Fitting a helical minibinder to thiamine diphosphokinase

How can a small protein grip a surface where nonpolar patches lie among charged side chains? This site on thiamine diphosphokinase from Paracoccaceae mixes alanines and prolines with glutamates and arginines. Covering nonpolar atoms is generally favorable, but taking water away from a charge costs energy unless a new partner replaces it.

The target sequence is: MSDLPFRCAGPVTLVGNGPFSAEMLAEAQTIAPDLIAADRGAHRLAVLRKTARAVIGDMDSLPDPAAFDDGRTRVIHLAEQDTTDFEKCLYATEAPFYLGVGFTGGRIDHTLAVFHAMLRYPSKPVVLVGEDEAMALAPAGRLLRLRLRPGARVSIFPLLPVTGGPSRGLAWPLDGLRLAPGERVGTSNEAAHPLVEMKFDAPGALVMVERPFLAALVHAVAAPPPG

The starting binder, 91 residues long, is: SNNEPLSPLLDRLIKDIYKIEYGFVVLGQKIENPKIVKLWDEAAGKLEKLKDERIEEAQKMNDEELEKKYEEYIKELNKVVEEFFEKAKKQ

Backbone model:
């Protein structure tokens, strides 16, 4: 406990036990080369012959923790059972931003819990990498600028009520539009122009883009604002 | 079927390819001139298509084949970026 949070000077790729390919992991590592495994994600990294800087989770989730302690990997056992291993990775580490691989495409309840944890840690930006899409929460009040291909799908899903601020380059403008769970969603919006801009008055807008635009999404939500 | 580890050479090639694309995407975020934005969009589309094709091809190769193709693939991707810069200079 004296060594927490586990500090990384650069961005981190968190690895879960959901579906991903070795190519998806390589893509994520071009942006966030350091790996931290959430629970059973360590088994996937072992199969892929990748070394994590840390494995974080409940000991009951790690059937042989000594197998991961190879002198290069720190095993961080967090016994409390009120949080998921993804959430443990957020509170037990410190990094400028995170990518998440292996947190979509499997059980939906696990992905919903990931969204829940992302809402709880707004100071720790996370971009999830799925097979077909990348997604992130839009920080409240932040103008997001995305260079996309015209025709590319852009979806906005409100995990909490939000109102759109000024927007540009979307087929369906967001200006003044209220989005809220059970009221209105913004799925299947589209880039009408190579420059897409959007902004939300409050936290909770999940922005999803097609996977080739992962780097654009990371730049929009995680890079320091200009000036 | 894609759960097998990449060879170190393939992993490195894929990362080098994505690094070129990521750098070009970040460059695009800084462009203000509409004529240059249009040129960037055309080049970004070409780069995305080429990246997808070369990664797909590379995943079907052994390391001996990859070694022969590695520099060629990187040169092809960089050429798309270089052509963008040449066109942008003429604006």
């Amino acid at each position: 406990m004296s060594d927490l949070p586990f500090r990384c000077a650069g961005p981190v790729t968190l690895v879960g036990n959901g579906p991903f390919s070795a190519e998806m992991l390589a893509e994520a590592q071009t942006i966030a080369p350091d790996l931290i495994a959430a629970d059973r994600g360590a088994h996937r990294l072992a199969v892929l012959r990748k070394t994590a800087r840390a494995v974080i989770g409940d000991m009951d989730s790690l059937p042989d923790p000594a197998a991961f302690d190879d002198g290069r990997t720190r095993v961080i056992h967090l016994a409390e059972q009120d949080t998921t291993d993804f959430e443990k990775c957020l509170y037990a580490t410190e990094a400028p931003f995170y990518l998440g691989v292996g947190f979509t495409g499997g059980r939906i309840d696990h992905t919903l819990a990931v969204f829940h944890a992302m809402l709880r840690y707004p100071s720790k930006p996370v971009v999830l990498v799925g097979e077909d899409e990348a997604m992130a929460l839009a920080p409240a009040g932040r103008l997001l600028r995305l260079r996309l291909r015209p025709g590319a799908r852009v979806s906005i899903f409100p995990l909490l009520p939000v109102t759109g601020g000024p927007s540009r380059g979307l087929a369906w403008p967001l200006d003044g539009l209220r989005l809220a769970p059970g009221e209105r969603v913004g799925t299947s919006n589209e880039a009408a122009h190579p420059l897409v801009e959007m902004k939300f008055d409050a936290p909770g807008a999940l922005v999803m883009v097609e996977r080739p635009f992962l780097a654009a999404l990371v730049h929009a939500v995680a890079a320091p604002p200009p000036g | 079927s894609n759960n097998e580890p990449l060879s170190p050479l393939l992993d490195r090639l894929i990362k080098d390819i994505y690094k070129i694309e990521y750098g070009f995407v970040v460059l695009g975020q800084k462009i203000e001139n509409p004529k240059i934005v249009k040129l960037w969009d055309e080049a970004a589309g070409k780069l995305e298509k080429l990246k997808d094709e070369r990664i797909e091809e590379a995943q079907k190769m052994n390391d001996e084949e990859l070694e022969k193709k590695y520099e060629e693939y990187i040169k092809e991707l960089n050429k798309v970026v270089e052509e963008f810069f040449e066109k942008a200079k003429k604006q």

All structures here are computer models, and the effects on binding are predicted from them rather than measured. Every mutation is in the binder, and each mutant is compared with the working design, the best one so far.

What happens if we change Leu6 to Phe and Trp40 to Tyr?

Prediction: This mutant is predicted to bind far worse. Residue 6 moves from target Ala22 to target Leu48, while binder Asn3 and Pro5 lose their contacts. Tyr40 rests against target Arg147 as tryptophan does. Phenylalanine may displace the binder's opening loop, though either mutation could be responsible.

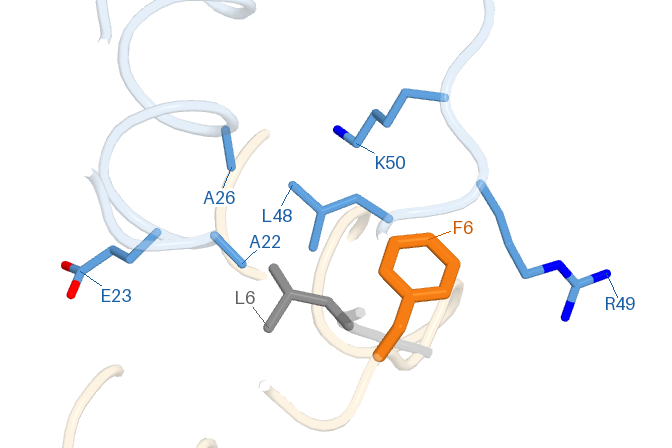
Leu6 to Phe near target Ala22 and Leu48, with the old side chain gray, the new one orange and target residues blue. Here and below, any dashes link polar atoms that lie close in one sampled model; only those that persist from model to model count as bonds in the text.

What about reversing a charge, Lys15 to Glu?

Prediction: The predicted effect is strongly negative. In the first helix, Lys15 lies against target Ala26 and hydrogen-bonds to target Gln29. Glutamate might seem a better neighbor for target Lys50, yet no reliable bound arrangement emerges. The lysine's contacts may outweigh any repulsion.

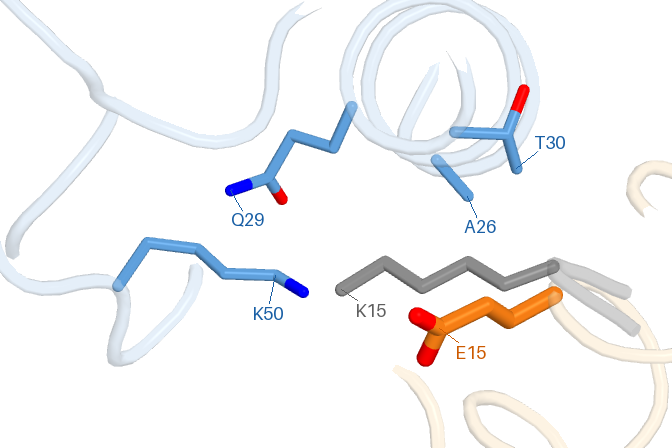
Lys15 to Glu beside target Ala26, Gln29 and Lys50.

How does Glu21 to Phe fare?

Prediction: It is a better predicted binder and becomes the working design. Glu21, in the first helix, only grazes target Pro212, whereas phenylalanine settles against it, plausibly because an aromatic face suits proline's nonpolar ring. Among other gains, binder Glu32 forms a salt bridge with target Arg145.

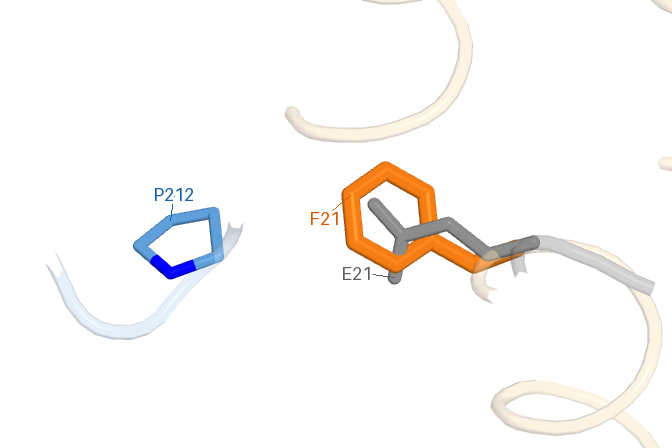
Glu21 to Phe beside target Pro212.

What if we combine Leu6 to Val, Asp11 to Asn and Gln59 to Glu?

Prediction: The combination is predicted to bind much worse, and its placement is uncertain. It shortens the side chain touching target Ala22, removes the charge paired with target Lys50, and adds an acid near target Glu23. Any of these could contribute.

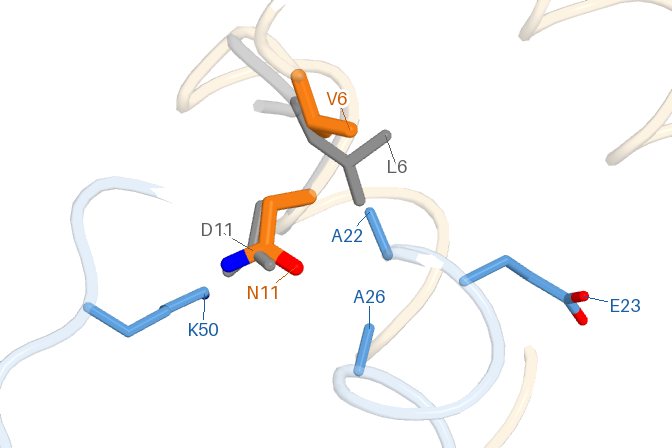
Leu6 to Val and Asp11 to Asn, overlaid on the earlier pose near target Ala22 and Lys50.

And Tyr22 to Asn together with Glu48 to Leu?

Prediction: We get a far poorer predicted binder, with no dependable docking. Tyr22 hydrogen-bonds to target Glu27 and covers target Ile31, Leu214 and Ala215. Glu48, in the second helix, pairs with target Arg149, which leucine cannot do. Both sites change at once, so we cannot assign the loss.

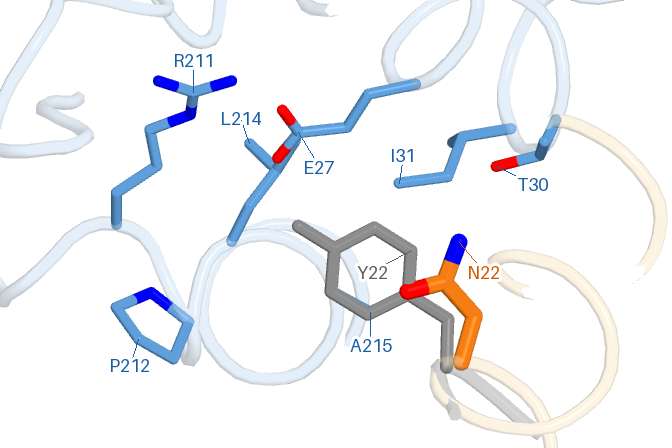
Tyr22 to Asn, overlaid on the earlier pose near target Glu27, Ile31 and Ala215.

What would you expect from Lys15 to Tyr, Ile31 to Met and Val37 to Gln?

Prediction: The mutant is predicted to bind far worse, and it sits differently. Tyr15 keeps the hydrogen bond to target Gln29, but binder residue 31 loses its backbone bond to target Arg147, and residue 37 leaves target Arg147 and Pro194. Releasing that end of the interface may explain the cost.

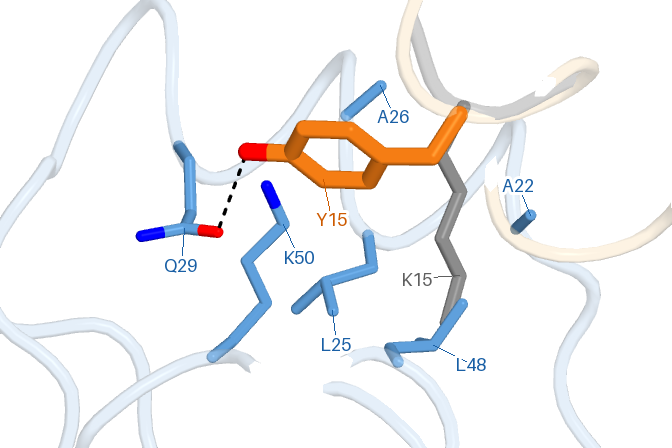
Lys15 to Tyr near target Leu25, Gln29 and Lys50, with the old binder overlaid on the new pose.

How about Glu4 to Met with Tyr22 to Phe?

Prediction: The predicted effect is sharply negative, and the model cannot place the binder reliably. Phenylalanine lacks the hydroxyl that can bond to target Glu27, while Glu4 only brushes target Ala22 and Leu48. The hydroxyl is a tempting explanation, but this pair does not isolate it.

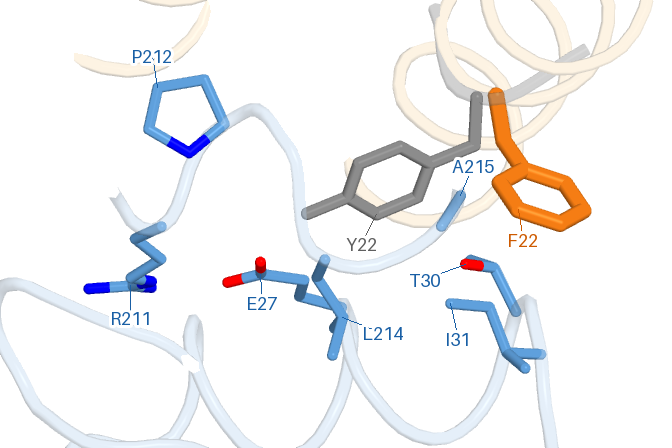
Tyr22 to Phe, overlaid on the earlier pose near target Glu27 and Ile31.

What follows from Asp11 to Glu, Ala44 to Phe and Gly45 to Asp?

Prediction: This mutant is predicted to bind better, and all three mutations carry forward. Glu11 preserves the salt bridge to target Lys50. Two previously unengaged positions in the second helix find chemically suitable partners: Phe44 meets target Phe213, and Asp45 pairs with target Arg149. The credit belongs to the set.

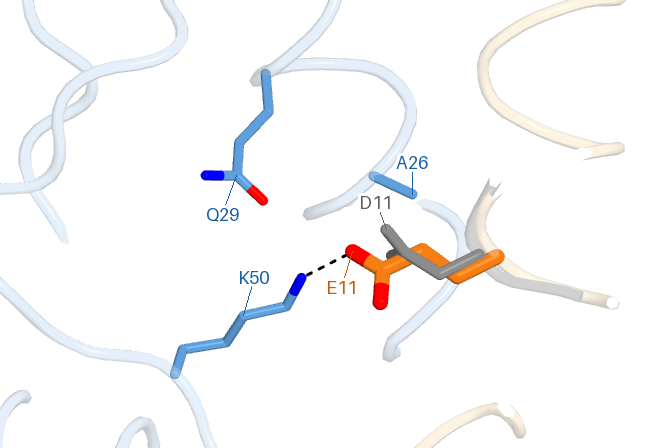
Asp11 to Glu beside target Gln29 and Lys50.

Where do Glu32 to Gln and Asp45 to Trp take us?

Prediction: The predicted effect is about neutral, so the working design stands. The salt bridges to target Arg145 and Arg149 both disappear, with tryptophan only skimming the latter. Perhaps these ion pairs gain little over contact with water.

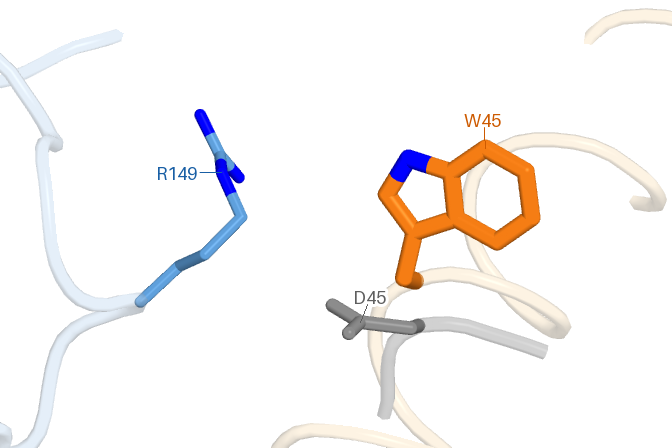
Asp45 to Trp beside target Arg149.

What does Gly28 to Glu do?

Prediction: It makes a much poorer predicted binder, without a trustworthy bound position. Gly28, late in the first helix, offers a backbone hydrogen bond to target Arg147. Although glutamate complements arginine in charge, so close an approach may leave no room for it.

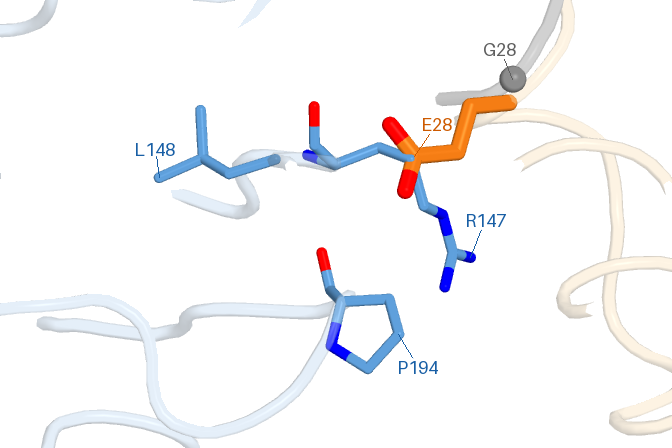
Gly28 to Glu, overlaid on the earlier pose near target Arg147 and Pro194.

And Val25 to Thr?

Prediction: The mutant is predicted to bind about as well and is not kept. Threonine has valine's branched shape, which probably lets it keep the fit against target Ala215 and Ala216. Elsewhere, binder Val37 loses touch with target Pro194.

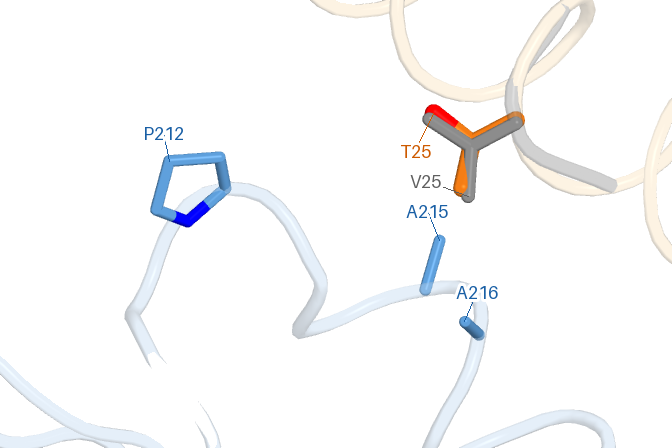
Val25 to Thr beside target Ala215 and Ala216.

What comes of Asn2 to Gly?

Prediction: The predicted effect is positive, and Gly2 joins the working design. With either residue, this loop position makes a hydrogen bond to target Ala22, backbone to backbone. The contacts do not explain the gain.

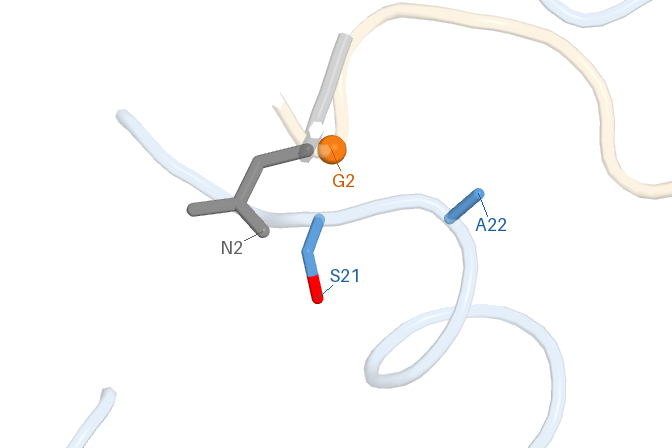
Asn2 to Gly beside target Ser21 and Ala22.

What if Gly2 to Asn comes with Phe44 to Leu and Gln59 to Met?

Prediction: The result is a far poorer predicted binder, with no convincing complex. It reverses the favorable glycine mutation, removes the aromatic ring against target Phe213, and alters a marginal contact with target Glu23. Their separate costs are unknown.

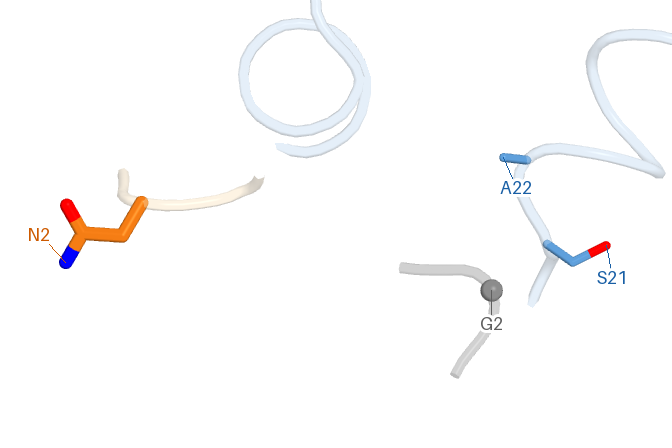
Gly2 to Asn, overlaid on the earlier pose near target Ser21 and Ala22.

How does Tyr22 to Asn fare alongside Asp41 to Ile?

Prediction: This mutant is predicted to bind better, and both mutations are kept. Asn22 covers less surface but still bonds to target Glu27 and touches target Ala215. In the second helix, Ile41 retains contact with target Pro194 and adds target Pro150, a nonpolar pair that plausibly suits isoleucine better than aspartate. Asn22 also appears in an earlier, much poorer mutant, so a combination's result need not apply to each member.

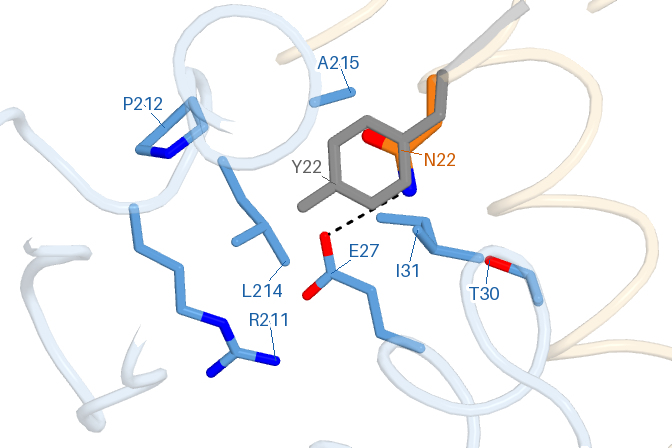
Tyr22 to Asn among target Glu27, Ile31 and Ala215.

What would Gly28 to Arg do?

Prediction: Its predicted effect is strongly negative. Gly28 now only grazes target Arg147, whereas arginine presses against it, bringing like charges together. Binder Asn22 also loses its bond to target Glu27, and binder Val25 leaves target Ala215. Since both charges fare badly here, size or glycine's backbone freedom is the likelier issue.

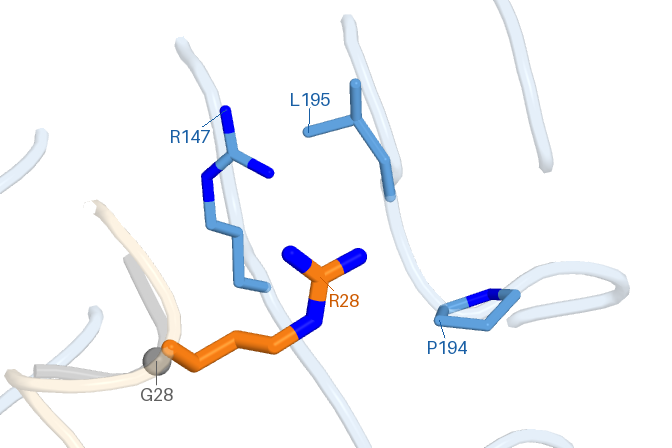
Gly28 to Arg beside target Arg147 and Pro194.

What about Asn3 to Ile with Val26 to Ile?

Prediction: This is a comparable predicted binder, and neither mutation is kept. Residue 3 trades a hydrogen bond to target Arg44 for nonpolar contact with target Phe20, Val47 and Leu48. Ile26 reaches target Ala215 more fully, but binder Gly2 loses its backbone bond. Gains and losses may cancel.

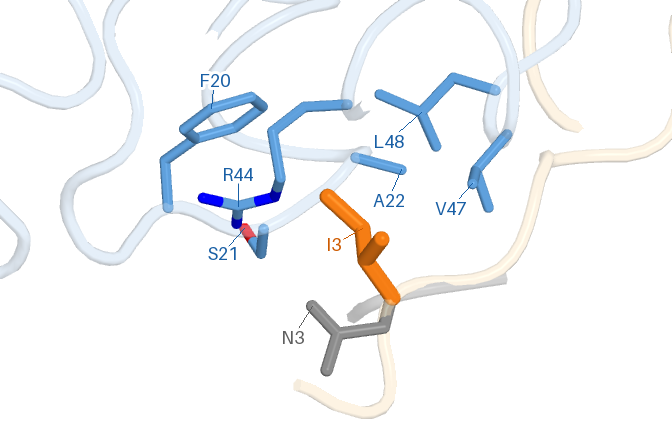
Asn3 to Ile among target Phe20, Arg44, Val47 and Leu48.

What happens with Asn22 to Leu?

Prediction: The predicted effect is roughly neutral, and Asn22 stays. Leucine gives up the hydrogen bond to target Glu27, keeps target Ala215 and adds target Thr30 and Ile31. Nonpolar contact can apparently substitute for the polar bond.

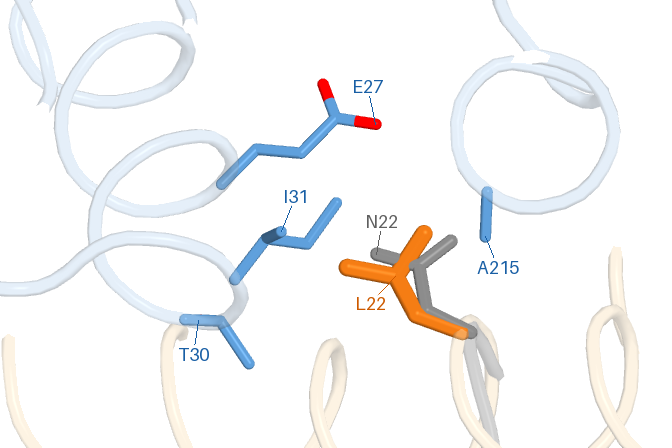
Asn22 to Leu among target Glu27, Thr30, Ile31 and Ala215.

The best design overall is predicted to bind far better than the start, with a confidently modelled interface. It carries Asn2 to Gly, Asp11 to Glu, Glu21 to Phe, Tyr22 to Asn, Asp41 to Ile, Ala44 to Phe and Gly45 to Asp.

Its sequence is: SGNEPLSPLLERLIKDIYKIFNGFVVLGQKIENPKIVKLWIEAFDKLEKLKDERIEEAQKMNDEELEKKYEEYIKELNKVVEEFFEKAKKQ

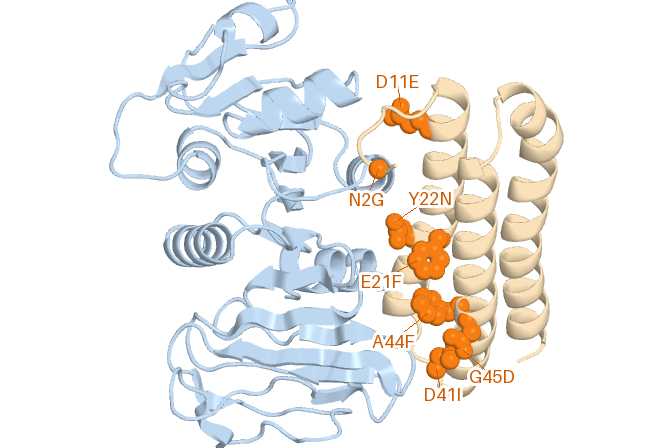
The whole final complex, with the target pale blue, the binder pale orange and side chains that differ from the start as orange spheres.

So what does this target want from a binder? The predictions favor nonpolar side chains against the rings in its loops: Phe21 on target Pro212, Phe44 on target Phe213, and Ile41 on target Pro150 and Pro194, though only Phe21 is tested alone. They also favor Lys15 beside target Gln29, and glycine at binder positions 2 and 28. Every working design keeps acids at positions 11 and 48, facing target Lys50 and Arg149, although their individual worth is unresolved.

There is more latitude at binder position 22, which accepts asparagine or leucine, and at 25, where valine or threonine fits the target's alanines. The salt bridges from binder positions 32 and 45 appear dispensable. The predictions argue against glutamate at 15 and long charged side chains at 28, and, less certainly because the mutations come in groups, against disturbing binder Leu6 or the contacts around target Arg147.